# Designing a nanobody against a Streptomyces ANTAR domain protein

The target is an ANTAR domain-containing protein from Streptomyces: MRSEAEDIAGRPGTVAEPQPAPAVPDREERLRLLQEEIAQLRHAIASRPVIDQARGILMATHCCTSEEAWAILREASQLSNTKLRLVATALVTGTRPDAPPPPPPIRTALRAALAHHLPEA

The starting nanobody, numbered sequentially rather than by an antibody scheme: EVQLLESGGGLVQPGGSLRLSCAASGRPISDFDMAWFRQAPGKERELVSEIFSDGGTNYADSVKGRFTISRDNSKNTLYLQMNSLKPEDTAVYYCNALGWARGRLLHYWGQGTLVTVSS

A model of the two together, with the target as the first chain:
Amino acid sequence: MRSEAEDIAGRPGTVAEPQPAPAVPDREERLRLLQEEIAQLRHAIASRPVIDQARGILMATHCCTSEEAWAILREASQLSNTKLRLVATALVTGTRPDAPPPPPPIRTALRAALAHHLPEA
Amino acid sequence: EVQLLESGGGLVQPGGSLRLSCAASGRPISDFDMAWFRQAPGKERELVSEIFSDGGTNYADSVKGRFTISRDNSKNTLYLQMNSLKPEDTAVYYCNALGWARGRLLHYWGQGTLVTVSS
């Protein structure tokens, strides 16, 4: 005995809804866009502590202002053609006792930026 | 605490040579990226040459082929051999140390030594 009741007894496995016109993102596209936005925000949040840590190292080592520390990092980023976050990460990592110093281009750029922005001896 | 003391500056004629020395105390210079900077009157301080802790070197274009940076770790001293000097090389020369050890970024300057190139 074949029964339509067997087909109905389960809950619908999926609830398919007609998708709207392409001018409005469908539910799947909106989820993807939101996931991308969350990923971007997570990267931004993760980057702020390391940049702040790098500024703190410069301020503590050189008795400079927060604005001067920012200017040093920004110039080092420009001179080494390296994103600011990556310069900051290299500085923070390179000052750890068990880590190698930054790559030579970043080291040269930091030296040049320090020399430019801070009073000489 | 690191102290850097330059010497060897003076008056020299164009085409002449000088050798600058930077005696370091407090820590081995092998722990540092060492450099020479110079500052001419009315100009910004500029990098002349650097020698990294691993021995790699770099030179400003204006001094390539004329100047040689070197160090003697046993004497804890950095050198700059300056040949074929030009009036444009007239400046105060500064020793510089950048340290990437012991969990800190250390940065030290010497007091400078004057080099004058003129007839």

Every structure and every effect on binding described here is a computed prediction, not a measurement.

## 1. Arginine 102 to lysine

The binder's Arg102, in CDR3, only grazes target Thr95. Introducing lysine leaves the predicted affinity about the same. Lys102 keeps the positive charge and the same faint contact, so little seems to depend on which basic residue sits here. The starting design remains the parent sequence, on which the next swap is made.

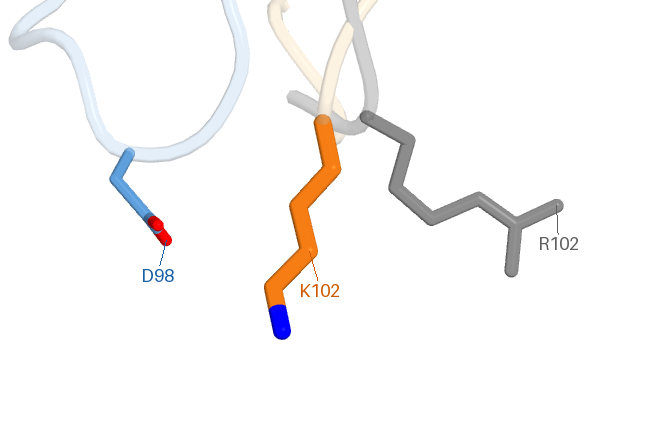
Arginine 102 to lysine, with the old side chain in gray, the new one in orange and target Asp98 in blue. Only one of the repeated predictions is pictured each time, with dashes for its possible hydrogen bonds; the discussion ignores those that don't recur across predictions.

## 2. Arginine 104 to lysine

Binder Arg104, also in CDR3, likewise brushes target Thr95. With lysine in its place, modelled binding is essentially unaltered. Lys104 lies near target Ile57, Thr61 and Thr95 but packs firmly against none, which probably explains the indifference. The swap is not kept.

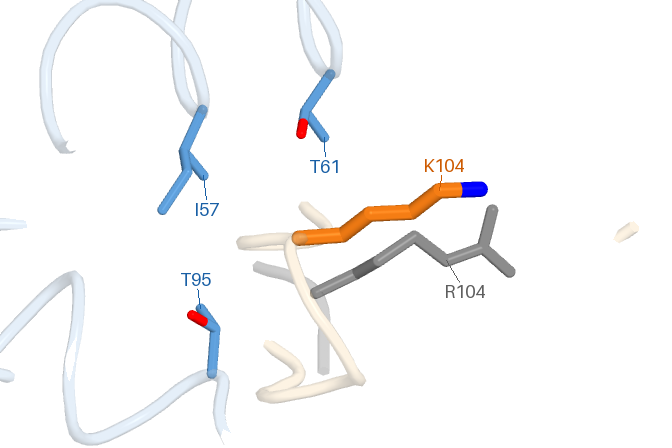
Arginine 104 to lysine, with target Ile57, Thr61 and Thr95.

## 3. Aspartate 33 to tyrosine

In CDR1, binder Asp33 lies against target Arg107, forms a salt bridge with it and shares a backbone hydrogen bond with target Arg111. For the tyrosine design, predicted affinity is sharply down, and the swap is rejected.

The model can no longer place the binder with confidence. Tyrosine removes a negative charge beside two target arginines and adds a large ring, and either change could be responsible.

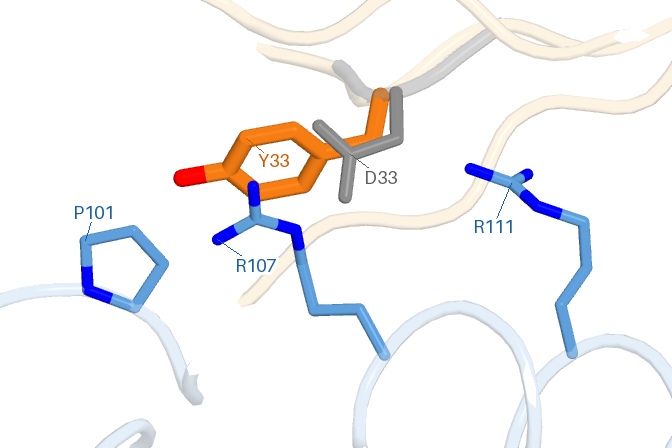
Aspartate 33 to tyrosine, with target Pro101, Arg107 and Arg111.

## 4. Alanine 35 to tyrosine

The methyl group of binder Ala35, in CDR1, rests against target Arg111. Should the binder carry tyrosine here, its affinity is expected to fall steeply. No reliable complex emerges, and the parent sequence stands. The small alanine probably leaves room for Arg111 to reach its polar partners on the binder, room that an aromatic ring would fill.

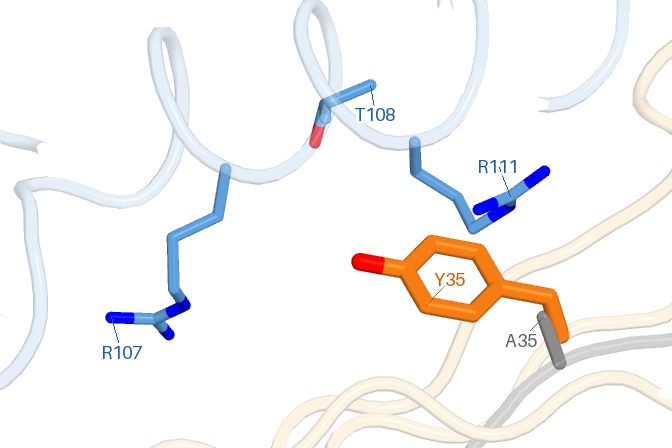
Alanine 35 to tyrosine, with target Arg107, Thr108 and Arg111.

## 5. Glycine 103 to asparagine

Binder Gly103, in CDR3, makes a hydrogen bond from its backbone to that of target Thr95. Applied to the parent sequence, asparagine is predicted to favor binding, and this design becomes the new parent sequence.

The backbone bond persists, and the changes appear in neighboring residues. Binder Arg102 now packs against target Pro97, binder Arg104 against target Thr61, and binder Leu105 against target Leu110, while binder His107 draws away from target His62. Asparagine readily adopts turn conformations otherwise typical of glycine, yet is less flexible. It may therefore steady the loop in a shape that fits the target.

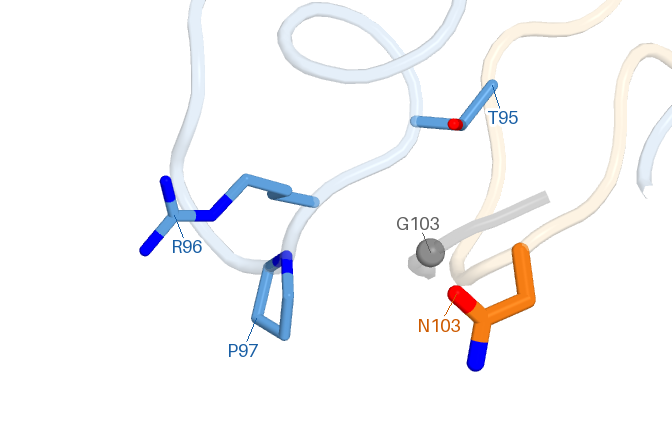
Glycine 103 to asparagine, with target Thr95, Arg96 and Pro97.

## 6. Methionine 34 to aspartate

Binder Met34, in CDR1, has only a marginal contact with target Arg111. Introducing aspartate makes little difference to the computed affinity, and the swap is set aside.

Asp34 stays just as marginal and forms no salt bridge. This position usually points into a nanobody's core, so the acid may simply face away from the arginine. A buried charge could also harm folding, which a prediction about the interface need not reveal.

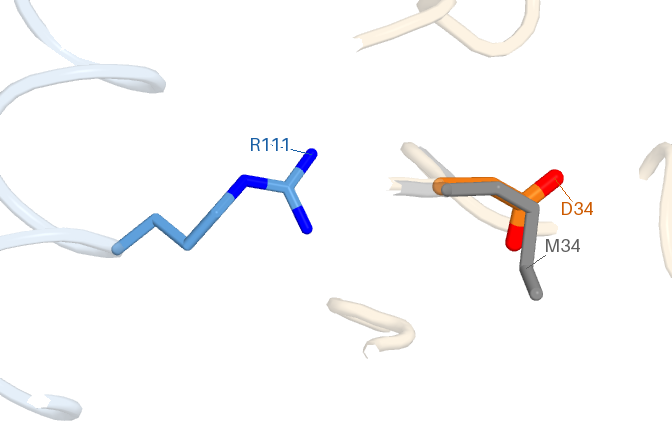
Methionine 34 to aspartate, with target Arg111.

## 7. Leucine 106 to isoleucine

Binder Leu106, in CDR3, skims target Thr61. The model gives about the same binding with isoleucine, so the parent sequence is retained.

Ile106 lightly touches target Thr61 and His62. Elsewhere, the binder's framework residue Arg45 gains contact with target Glu120, and binder Leu105 loses its backbone hydrogen bond to target Thr61. These shifts may offset each other, or both may matter little.

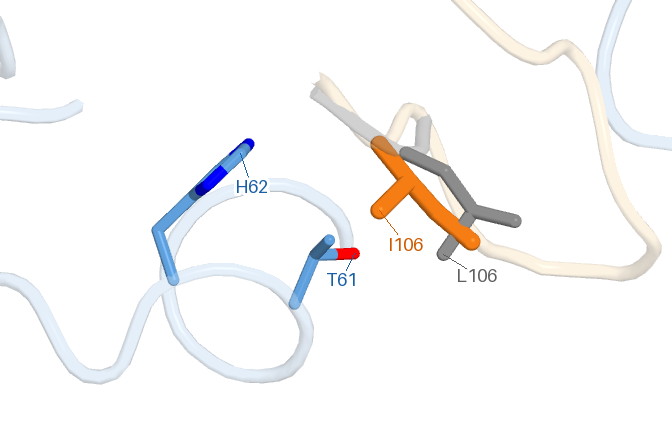
Leucine 106 to isoleucine, with target Thr61 and His62.

## 8. Leucine 105 to methionine

Binder Leu105, in CDR3, nestles against target Leu91, Leu110 and Leu114 and makes backbone hydrogen bonds with target Thr61 and His62. With methionine, predicted affinity is far lower, and the swap is dropped.

Met105 keeps the bond to Thr61 but leaves the three leucines, lying against target Leu58 and His62 instead. Binder Trp100 and Arg104 lose their packing on target Thr95 and Thr61, respectively, although binder His107 regains target His62. Hydrophobicity alone appears insufficient: leucine's compact, branched shape probably fits this patch in a way that a longer, unbranched chain does not.

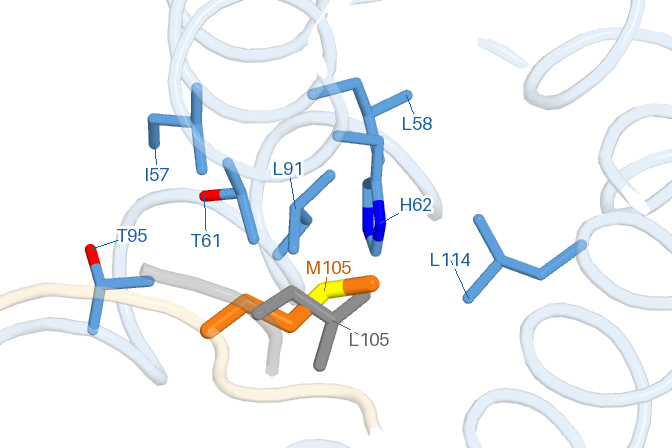
Leucine 105 to methionine, with target residues including Leu58, Thr61, His62, Leu91 and Leu114.

## 9. Asparagine 103 to arginine

Binder Asn103 holds the CDR3 backbone bond to target Thr95. Should arginine take its place, affinity is expected to fall, so asparagine stays.

Arg103 still makes the bond, but binder Arg104 no longer packs against target Thr61. Since glycine, asparagine and arginine all support this bond, it is unlikely to explain their differences. Arginine may suit the turn less well, or be unwelcome as a third consecutive positive charge.

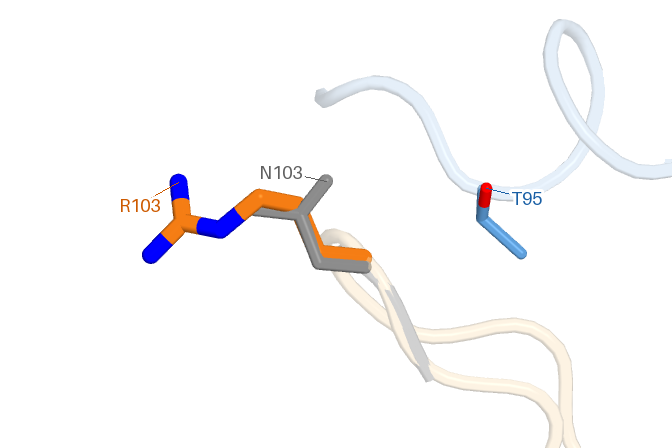
Asparagine 103 to arginine, with target Thr95.

## 10. Arginine 104 to tyrosine

In the parent sequence, binder Arg104 lies against target Thr61. Placing tyrosine here is predicted to disfavor binding, and the swap is discarded.

Tyr104 also packs on Thr61, and binder His107 recovers contact with target His62, but binder Leu105 loses target Leu110. Where flexible lysine is tolerated, a rigid ring may nudge the loop and unseat the neighboring leucine.

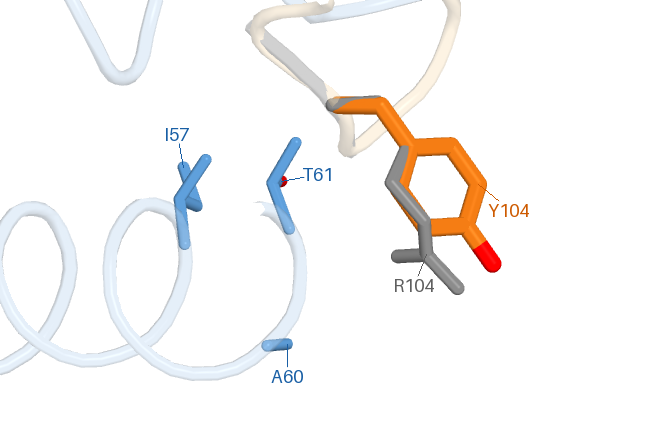
Arginine 104 to tyrosine, with target Ile57, Ala60 and Thr61.

## 11. Leucine 105 to lysine

This swap returns to binder Leu105, seated among target Leu91, Leu110 and Leu114. Introducing lysine greatly decreases the predicted affinity, and leucine is retained.

Lys105 makes only glancing contact with target Thr61 and Ala121. Binder Trp100 comes away from target Gly94 and Thr95, and binder Asn103 loses its backbone bond to Thr95. A new hydrogen bond from binder Trp109 to the backbone of target Pro119 does not compensate. Lysine lacks leucine's branching, as methionine does, and its charge would be costly to bury among leucines. Losing this anchor seems to displace much of CDR3.

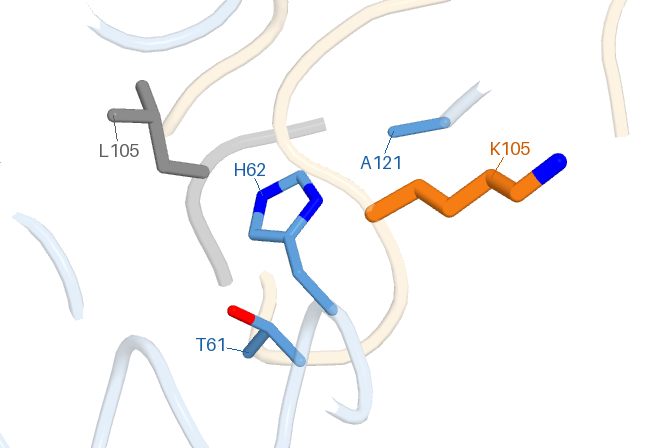
Leucine 105 to lysine, with the old binder laid onto the new pose and target Thr61, His62 and Ala121 drawn.

## 12. Glutamate 50 to lysine

In CDR2, binder Glu50 forms a salt bridge with target Arg111, and both packs against and hydrogen-bonds to target Thr108. Modelled binding is severely impaired with lysine, and the swap is rejected. The prediction settles on no trustworthy arrangement of the two proteins. Reversing the charge presumably turns attraction to Arg111 into repulsion.

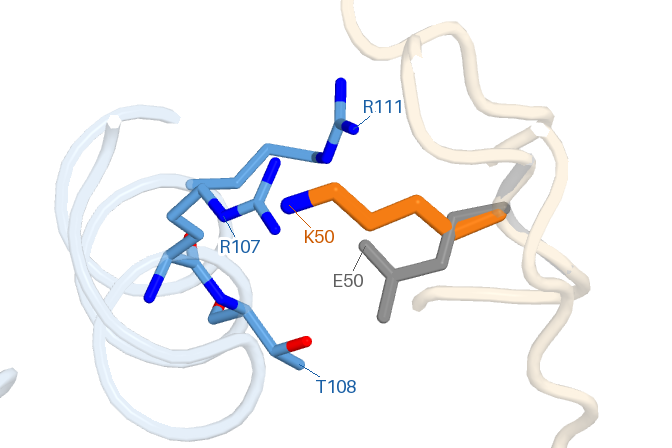
Glutamate 50 to lysine, laid onto the earlier design's pose, with target Arg107, Thr108 and Arg111.

## 13. Glutamate 50 to isoleucine

The same binder glutamate, partner to target Thr108 and Arg111, now gives way to an uncharged side chain. Predicted affinity is down by a wide margin, so Glu50 stays.

Ile50 scarcely reaches either partner. Binder Phe52, Arg104 and Leu105 lose their packing on target Arg107, Thr61 and Leu110, respectively, while binder His107 gains target His62. Because a neutral residue also fares badly, repulsion cannot be the whole explanation for lysine. The carboxylate's own bonds probably help hold the interface in register.

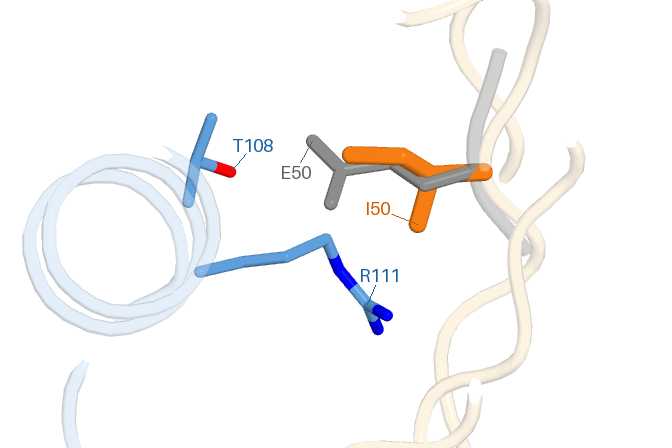
Glutamate 50 to isoleucine, with target Thr108 and Arg111.

## 14. Histidine 107 to phenylalanine

Binder His107, in CDR3, rests on target Leu114. Should the binder carry phenylalanine, its affinity is predicted to rise. This design, which also carries Asn103, becomes the parent sequence.

Phe107 keeps Leu114 and adds target Arg111 and Ala115, spanning a turn of the helix. Its slightly larger, nonpolar ring probably suits the leucine, the alanine and the arginine's hydrocarbon stem better than a polar imidazole does.

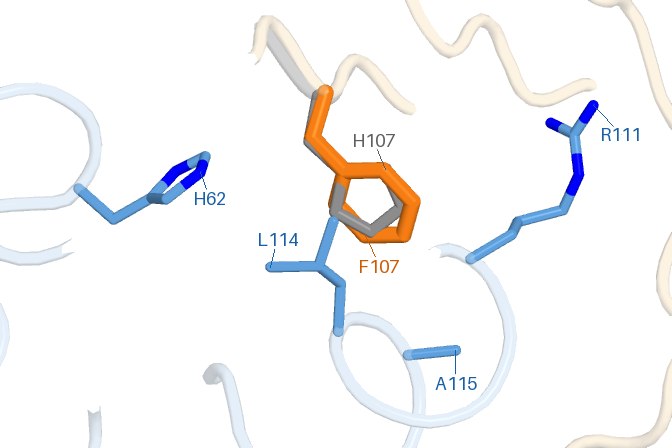
Histidine 107 to phenylalanine, with target His62, Arg111, Leu114 and Ala115.

## 15. Arginine 104 to alanine

In the new parent sequence, binder Arg104 only brushes target Ile57, Ala60, Thr61 and Thr95. Shortening it to alanine is predicted to be roughly neutral for binding, and the swap is not adopted.

Ala104 stays loosely near Ile57, Thr61 and Thr95, and binder Leu105 loses its backbone bond to Thr61 at no evident cost. Neither length nor charge seems necessary here, which supports the idea that tyrosine's drawback is its bulky ring.

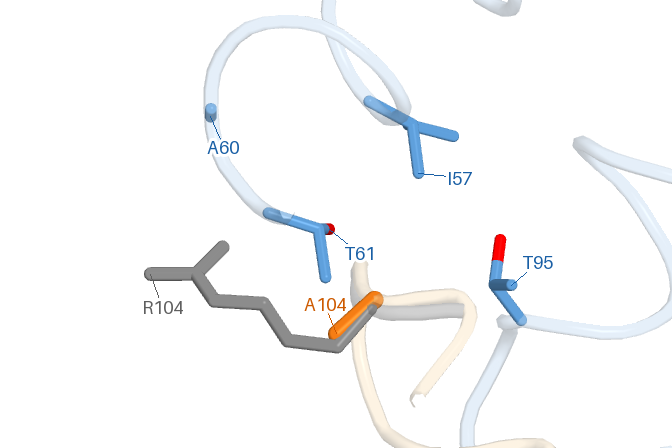
Arginine 104 to alanine, with target Ile57, Ala60, Thr61 and Thr95.

## 16. Tryptophan 100 to phenylalanine

Binder Trp100, in CDR3, spreads across target Leu91, Gly94, Thr95, Pro101, Pro102, Arg107 and Leu110. Introducing phenylalanine leaves the computed affinity about level, and tryptophan remains.

Phe100 gives up Gly94, Thr95 and Pro101 but holds the rest, while binder Leu105 gains target Leu58. The smaller ring apparently fills the part of the pocket that matters most. A lost contact does not always mean weaker predicted binding.

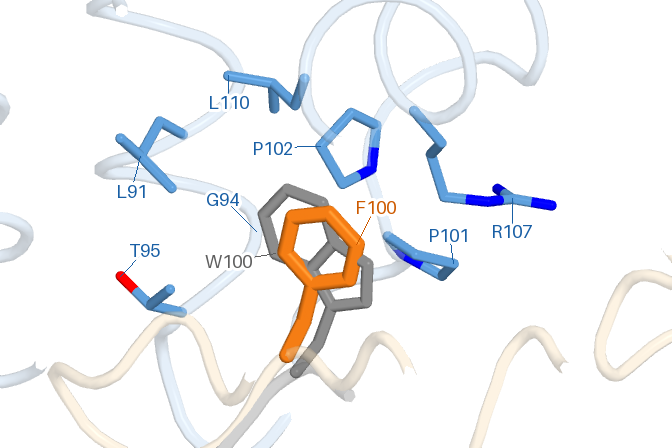
Tryptophan 100 to phenylalanine, with target Leu91, Gly94, Thr95, Pro101, Pro102, Arg107 and Leu110.

## 17. Leucine 98 to glycine

Binder Leu98, in CDR3, packs against target Arg107 and Arg111. The model indicates weaker binding with glycine, and the swap is dropped.

Gly98 retains only a trace of contact with Arg111, and new packing of binder Phe107 on target His62 does not make up the difference. Removing the side chain probably leaves a gap beside the arginines and may also loosen the base of the loop.

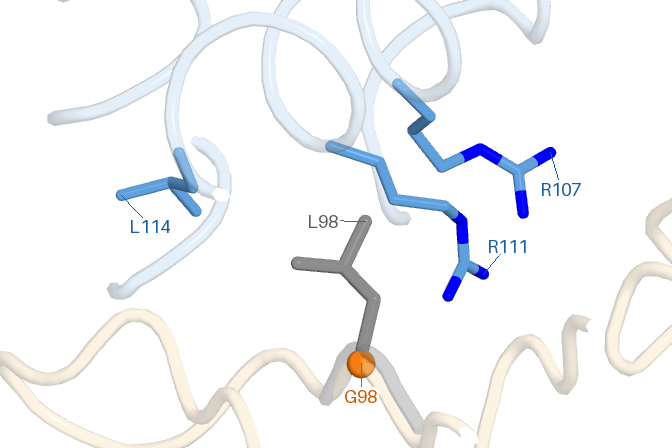
Leucine 98 to glycine, with target Arg107, Arg111 and Leu114.

## 18. Serine 53 to threonine

Binder Ser53, in CDR2, just reaches target Arg107. With threonine, predicted affinity is essentially flat, and the parent sequence stands. Thr53 touches the arginine just as lightly, so its extra methyl group seems to find nothing useful to pack against.

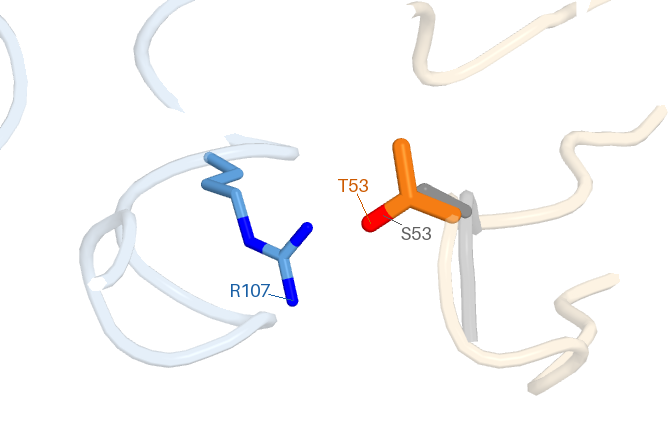
Serine 53 to threonine, with target Arg107.

## 19. Arginine 102 to proline

Binder Arg102 now lies against target Pro97. Should proline replace it, affinity is expected to hold about steady, so the swap is not carried forward. Pro102 packs on the same target residue. Together with the lysine design, this suggests that the position needs no particular side chain, and that the loop can accept proline's restricted backbone.

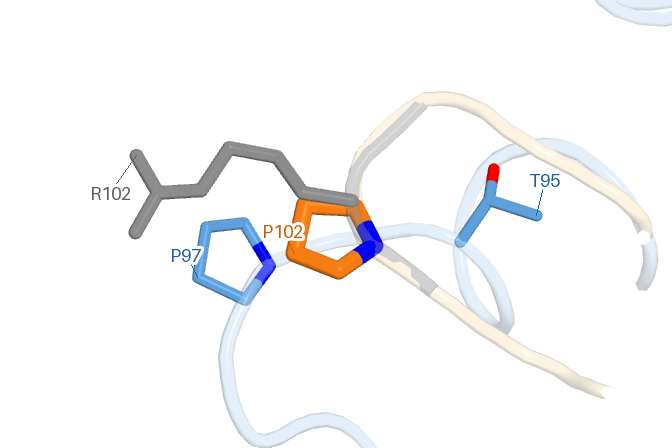
Arginine 102 to proline, with target Thr95 and Pro97.

## What the target wants from a binder

The best design is design 14, which combines glycine 103 to asparagine with histidine 107 to phenylalanine. Its interface is modelled with confidence, and its predicted binding is far better than that of the starting nanobody.

Its sequence is: EVQLLESGGGLVQPGGSLRLSCAASGRPISDFDMAWFRQAPGKERELVSEIFSDGGTNYADSVKGRFTISRDNSKNTLYLQMNSLKPEDTAVYYCNALGWARNRLLFYWGQGTLVTVSS

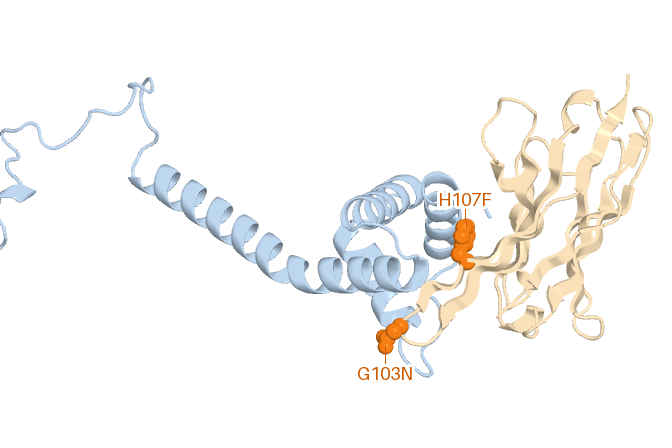
The final complex, with the target in pale blue, the binder in pale orange and the side chains that differ from the start as orange spheres.

Around target Arg107 and Arg111, the predictions favor acids and a close fit. Binder Asp33 pairs with the first arginine, and binder Glu50 pairs with the second while bonding to target Thr108. A small residue at binder position 35 appears to leave room for Arg111, and leucine at position 98 packs against both arginines.

On the neighboring nonpolar surface, shape appears to matter as much as hydrophobicity. The predictions favor leucine at binder position 105 for target Leu91, Leu110 and Leu114, and phenylalanine at 107 for target Arg111, Leu114 and Ala115. Either tryptophan or phenylalanine serves at binder position 100. At 103, asparagine is preferred, probably for the shape it gives the loop. Binder Phe37, Arg45, Phe52, Asn96 and Trp109 also contact the target, but their importance is untested.

Binder positions 34, 53, 102 and 106 tolerate the swaps tried without predicted gain, and 104 accepts lysine or alanine. The predictions weigh most heavily against removing either acid, crowding position 35 or replacing Leu105, and less heavily against glycine at 98, arginine at 103 and tyrosine at 104.